Researcher: The target is DOPA 4,5-dioxygenase from Acinetobacter, and the site is a patch of helices and neighbouring loops.

Target sequence: MNSRCQSMQYHAHIFFDLEDEQEIICLREHLLHIFPKRIFVGRLLNRAVGPLPKPMFQLEYENVDADYVHQMLSQECLGFSVLIHPILDHEIEAHTTYATWLGVPLELYLDKL

Starting nanobody: EVQLVESGGGLVQAGGSLRLSCAASGSNFGGSFNRWYRQAPGKQRELVASIFVRGPTFYVDSVKGRFTISRDNAENTLYLQMNSLKPEDTAVYYCWDAKVSRPGETYWGQGTQVTVSS

In silico complex, binder last:
């Protein structure tokens, strides 16, 4: 039997508007400081990419860290839209049914999954 | 109901200092992300400074080194210390709040006028 919770990976996307880029750089540097190295903090992407409708940076982490990361993001990324989703073969379900939004949800470009 | 009230604005000569305060009622600043904005006549409102939930601060380049944002959760007050004021700092200053308990909602103060004379 496959234990999806035990082996699951997550992505979290912290979205921002370009006018706030310098503020979000400050936030990203703070997250790099507080998260252990096993939690990957990606670089800023300053445009929409694939299904993602706005500039963002992302975190990548394992299920064992999910509760910790999600609690920290709900506090540290307050005021920003955050998409949290598992990595699943069925990508539309991962980004919809199994996704969680912090802040204001955004419309994803699901046709690009 | 959350209300934010700014105070401490006024007229000051260039090079002077002012300390703005923002008091919250109906709520507190525990679990808050806060910003100060300002709006000069005929201009769009602009971000001045931010303080994240756990305390890291951010300043726009035009005020960096001159302004300090801080928050006193025991007194439920947000501050902006403004030193070395310049005429271009003349604006209405607004307190802004986002709360963990109210995702997607933001709150604005009424604004306080800062006027810097040359």
């Amino acid at each position: 039997m496959n234990s999806r919770c035990q082996s699951m990976q997550y992505h979290a996307h912290i979205f921002f508007d370009l006018e706030d880029e310098q503020e979000i750089i400050c936030l990203r540097e703070h997250l790099l400081h507080i998260f252990p190295k096993r939690i990957f903090v990606g670089r800023l992407l300053n445009r929409a990419v694939g299904p993602l409708p706005k500039p963002m940076f992302q975190l990548e982490y394992e299920n064992v860290d999910a509760d910790y990361v999600h609690q920290m993001l709900s506090q540290e990324c307050l005021g920003f839209s955050v998409l949290i989703h598992p990595i699943l073969d069925h990508e539309i379900e991962a980004h919809t049914t199994y996704a969680t939004w912090l802040g204001v949800p955004l419309e994803l470009y699901l046709d690009k999954l | 109901e959350v209300q934010l009230v700014e105070s401490g604005g006024g007229l000051v000569q260039a090079g002077g200092s002012l300390r703005l305060s923002c008091a919250a009622s109906g709520s507190n600043f525990g679990g808050s992300f806060n910003r100060w904005y300002r709006q000069a006549p005929g201009k769009q409102r602009e971000l001045v400074a931010s303080i994240f939930v756990r305390g890291p601060t951010f300043y726009v380049d035009s005020v960096k080194g001159r302004f300090t944002i801080s928050r006193d959760n025991a007194e439920n007050t947000l501050y902006l210390q403004m030193n070395s004021l310049k005429p271009e700092d003349t604006a209405v200053y607004y307190c802004w709040d986002a709360k963990v308990s109210r995702p997607g909602e933001t709150y604005w103060g009424q604004g306080t006028q800062v006027t810097v004379s040359s």

Numbering runs sequentially along each chain, without an antibody scheme. How do the two meet?

Modeller: Every structure and binding change here is a computational prediction, not an observation. In the binder's CDR1, Phe33 rests on target Leu78, Gly79 and Phe80, while Arg35 forms a salt bridge with target Glu23. CDR2 lies across the helices, and CDR3 reaches target Leu78.

Researcher: Each step modifies the running best. What does R54K in CDR2 do?

Modeller: Predicted binding is much weaker. Arg54 touches target Met72, hydrogen-bonds to Gln75 and pairs with Glu76, whereas the lysine variant has no reliable placement. Keeping the positive charge is evidently insufficient.

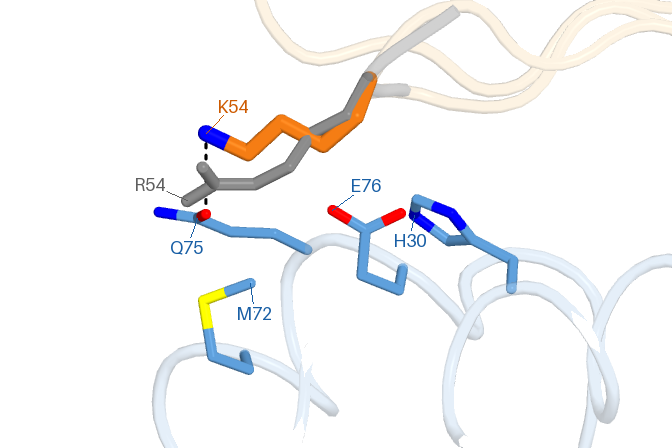
R54K near target Met72, Gln75 and Glu76, with the old side chain gray, the new one orange and target residues blue. Each close-up shows one of several predicted models, with close polar atoms joined by dashes; only those that persist from model to model count as bonds in the text.

Researcher: And P56L, in the same loop?

Modeller: The modelled interface improves, making this the running best. Proline touches target His30; leucine keeps that contact and adds Cys26, probably because its longer hydrophobic side chain covers more of the helix.

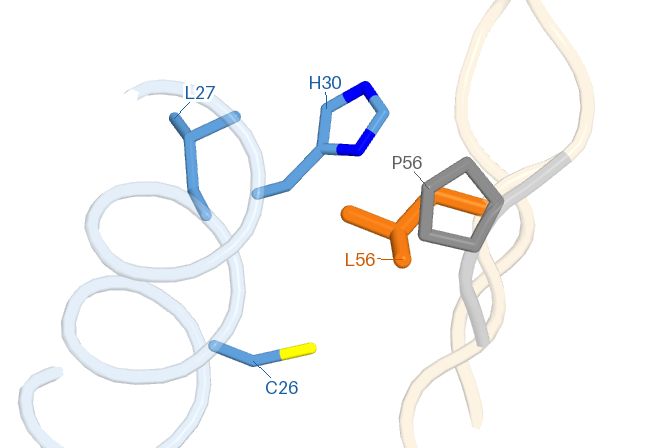
P56L beside target Cys26, Leu27 and His30.

Researcher: What about F33L with R35Y, both in CDR1?

Modeller: The calculation strongly disfavors the pair, and no dependable pose emerges. It removes both the ring lying on the target's Leu78 loop and the charge facing Glu23, so either loss could be responsible.

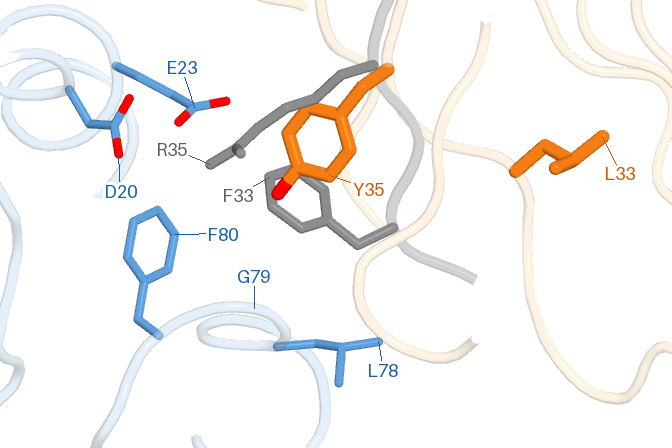
F33L and R35Y overlaid on the earlier pose, near target Glu23, Leu78 and Phe80.

Researcher: How does T57I in CDR2 fare?

Modeller: It is predicted to be helpful and is carried forward. Threonine and isoleucine both merely graze target Cys26, so the contacts don't explain the gain.

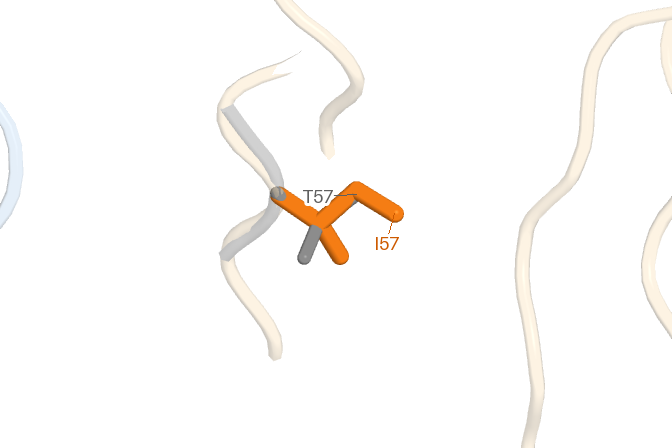
T57I, with no target residue near enough to draw.

Researcher: Suppose F33T is combined with V100L in CDR3?

Modeller: The modelled interface deteriorates sharply. Leu100 adds target Ser74 to valine's Leu78 contact, but Thr33 keeps only target Leu78, losing Gly79 and Phe80. A small polar residue may cover that loop poorly, though the two effects aren't separated.

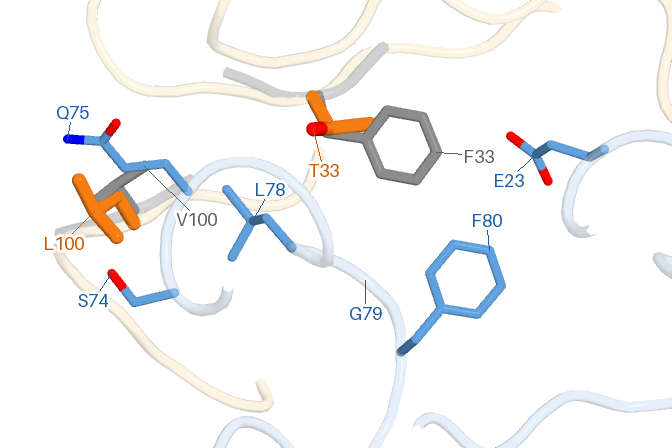
F33T and V100L with target Ser74, Leu78, Gly79 and Phe80.

Researcher: What happens with F33Y plus G104L in CDR3?

Modeller: Predicted binding is far weaker, and the nanobody sits differently. Tyr33 meets target Cys26 instead of the Leu78 loop. Binder position 104, which skimmed target Gly103 and Val104, now lies against His30. Either the added hydroxyl or the bulkier leucine might drive the rearrangement.

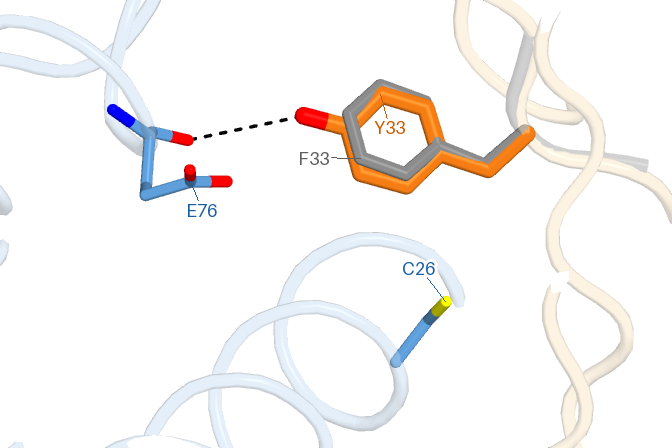
F33Y near target Cys26 and Glu76, with the old binder overlaid on the new pose.

Researcher: And G104R alone?

Modeller: It is predicted to be very harmful. Glycine sits at the fringe of target Gly103 and Val104; with arginine, the complex is too uncertain for contacts to explain why.

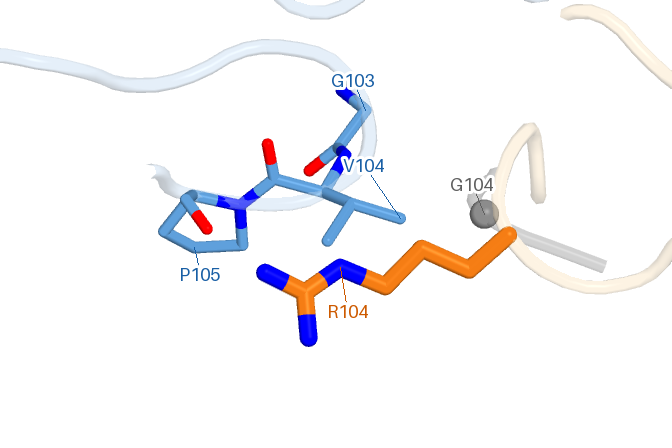
G104R overlaid on the earlier pose, beside target Gly103, Val104 and Pro105.

Researcher: What does R35D do in CDR1?

Modeller: It is predicted to impair binding severely, leaving no trustworthy pose. Aspartate would replace the salt bridge to target Glu23 with a negative charge near both Glu23 and Asp20, so repulsion is a likely cause.

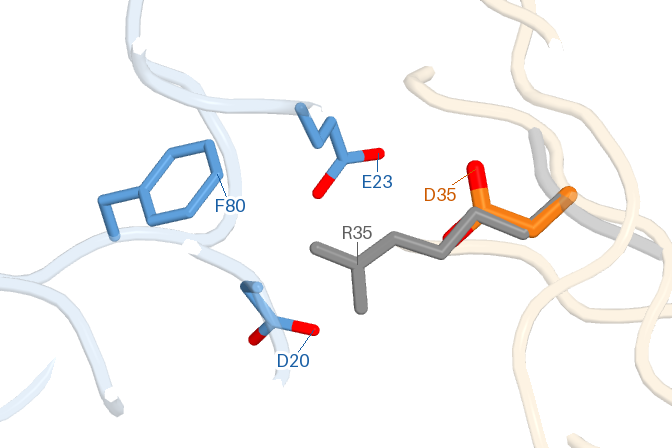
R35D overlaid on the earlier pose, near target Asp20, Glu23 and Phe80.

Researcher: How about R54L together with G104R?

Modeller: Predicted binding is stronger, and both enter the running best. Leu54 gives up arginine's salt bridge and its contacts with target Met72 and Gln75, but lies against Glu76 and makes a backbone hydrogen bond to it. Arg104 spreads over target Gly103, Val104 and Pro105, hydrogen-bonding to the Gly103 backbone. Elsewhere, binder Phe52 gains target Glu76, while binder Phe33 and Val100 lose their packing against Gly79 and Leu78, respectively.

Since G104R alone is strongly disfavored, its effect seems to depend on position 54. What R54L would do alone is unknown.

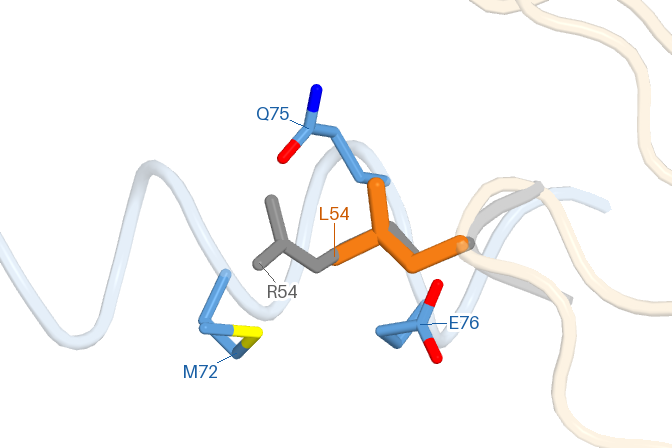
R54L beside target Met72, Gln75 and Glu76.

Researcher: What comes of F52V in CDR2?

Modeller: The calculation heavily disfavors it and finds no convincing placement. Phe52 spans target Glu23, Leu27 and Glu76, and valine is probably too short to bridge those helical surfaces.

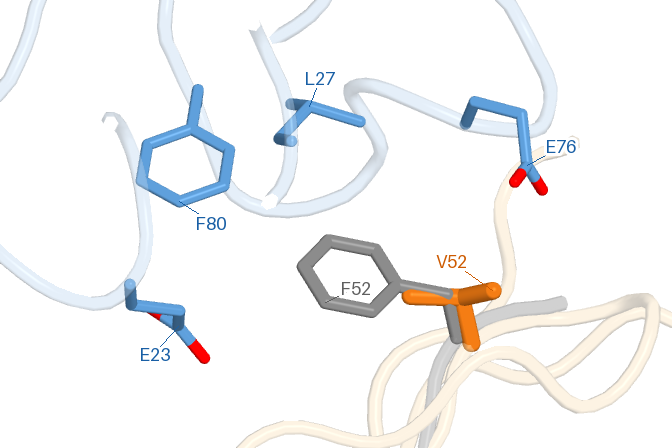
F52V overlaid on the earlier pose, among target Glu23, Leu27, Glu76 and Phe80.

Researcher: And F33L with E105D in CDR3?

Modeller: Predicted binding is weaker. Leu33 retains target Leu78 but loses Phe80, and binder Phe52 loses target Glu76. Neither acidic residue at binder position 105 touches the target consistently. That suggests the missing ring matters, without isolating it.

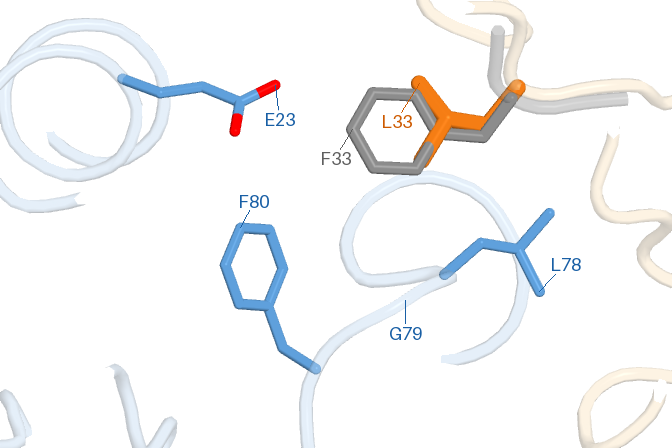
F33L near target Leu78, Gly79 and Phe80.

Researcher: What about A98V and R104T, both in CDR3?

Modeller: The modelled interface improves, and both substitutions are kept. Val98 touches target Leu78 as alanine did, perhaps more snugly with its extra methyl groups. Thr104 stays against target Gly103 and Val104, without arginine's hydrogen bond or Pro105 contact.

Binder Arg35 also gains a salt bridge to target Asp20. Binder Leu54 picks up target Gln75 but loses its hydrogen bond to Glu76, which also parts from binder Phe52. Neither substitution can take sole credit.

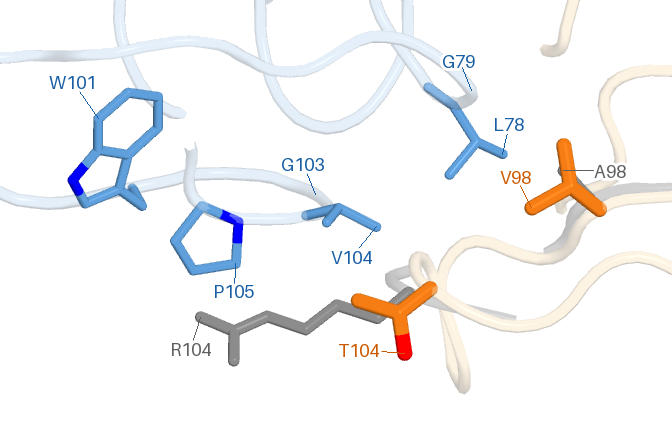
A98V and R104T with target Leu78, Gly103, Val104 and Pro105.

Researcher: How do V53L and F58M fare in CDR2?

Modeller: Together they are predicted to be very harmful, with no settled pose. Val53 sits against target Gln75 and Leu78, and Phe58 against target Gln22, Glu23 and Cys26. Leucine might crowd the first patch, or flexible methionine might cover the second less well than a flat ring.

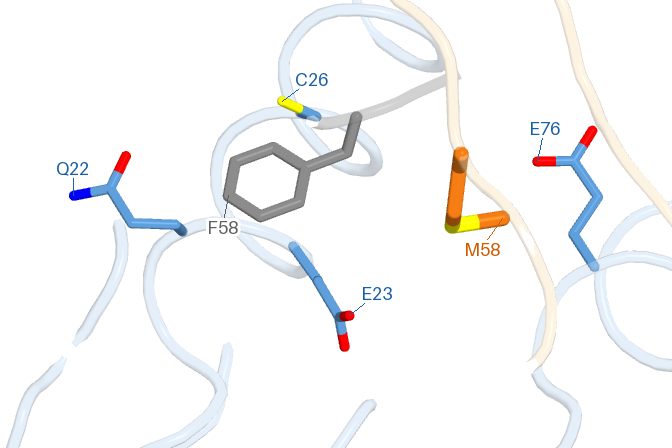
F58M near target Gln22, Glu23 and Cys26.

Researcher: What does V100I change in CDR3?

Modeller: Predicted binding is about the same, so the running best keeps valine. Val100 only brushes target Ser74 and Leu78. Isoleucine reaches target Gln75, and binder Phe33 regains target Gly79, but the added contacts bring no clear benefit.

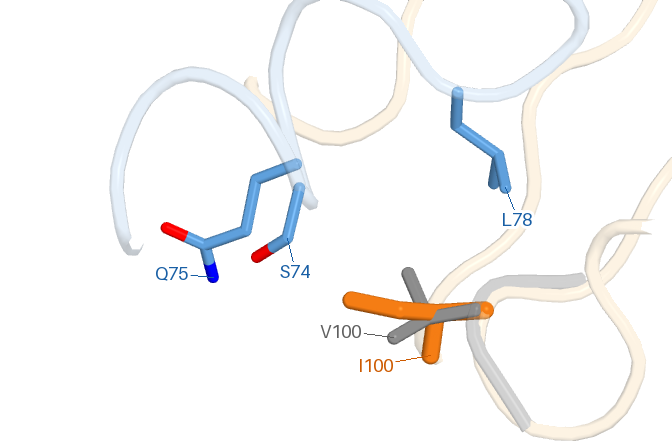
V100I beside target Ser74, Gln75 and Leu78.

Researcher: And F33L combined with F58L?

Modeller: The modelled interface deteriorates greatly, and the binder shifts. Leu33 holds target Leu78 without Phe80, while Leu58 keeps target Cys26 but trades Gln22 and Glu23 for His30. Binder Arg35 loses both salt bridges and Ser50 its hydrogen bond to target Glu23. That glutamate instead rests against binder Arg35 and Tyr37, hydrogen-bonding to the latter. The rings may therefore help keep the polar contacts aligned.

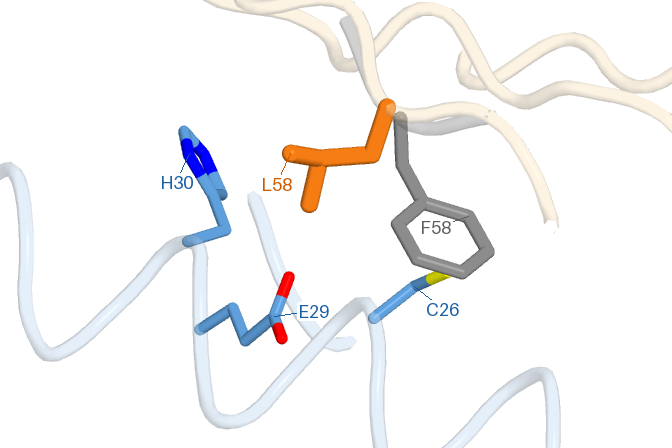
F58L near target Cys26, Glu29 and His30, with the old binder overlaid on the new pose.

Researcher: What about S32L in CDR1 with V100W?

Modeller: This pair is strongly disfavored by the calculation. Leu32 loses serine's faint touch on target Leu78, while Trp100 covers target Ser74, Gln75 and Leu78. The contacts don't account for so large a drop.

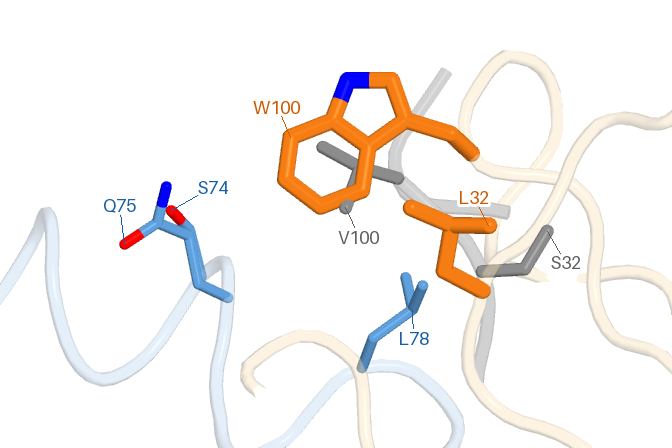
S32L and V100W near target Ser74, Gln75 and Leu78.

Researcher: And F58R in CDR2?

Modeller: Predicted binding is much weaker, with no credible pose. Although target Glu23 offers an opposite charge, arginine probably cannot replace the ring's packing across Gln22, Glu23 and Cys26.

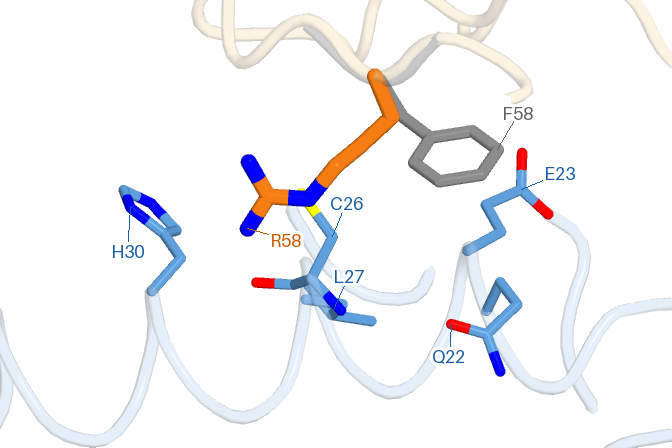
F58R overlaid on the earlier pose, beside target Gln22, Glu23 and Cys26.

Researcher: Which design comes out best overall?

Modeller: The one carrying R54L, P56L, T57I, A98V and G104T. Its predicted binding is far stronger than the starting nanobody's, and its interface is modelled with confidence.

Final sequence: EVQLVESGGGLVQAGGSLRLSCAASGSNFGGSFNRWYRQAPGKQRELVASIFVLGLIFYVDSVKGRFTISRDNAENTLYLQMNSLKPEDTAVYYCWDVKVSRPTETYWGQGTQVTVSS

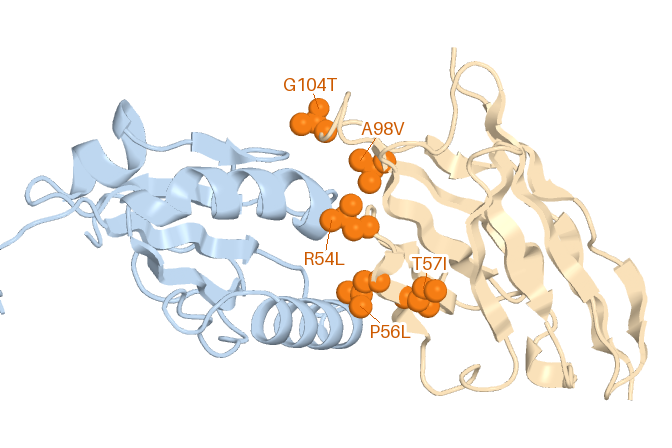
The final complex, with the target pale blue, the binder pale orange and side chains that differ from the start as orange spheres.

Researcher: So what does this target want from a binder?

Modeller: The predictions favor phenylalanine at binder positions 33, 52 and 58: the first on target Leu78 and Phe80, the others on the helix around Glu23. They also favor positively charged Arg35 facing target Asp20 and Glu23, with binder Ser50 hydrogen-bonding to that glutamate and framework Leu47 resting against it.

Around this core, they favor aliphatic side chains: Val53 and Val98 on target Leu78, Leu54 on target Gln75 and Glu76, and Leu56 on target Cys26, Leu27 and His30. Binder Ile57 is favored for unclear reasons. Thr104 sits on target Gly103 and Val104, though support for it, Leu54 and Val98 comes from paired substitutions.

The calculation argues against replacing the three phenylalanines or putting an acid at binder position 35, and shows no benefit from extra bulk at position 100. It also favors judging substitutions in context, since one disfavored alone can belong to a favored pair.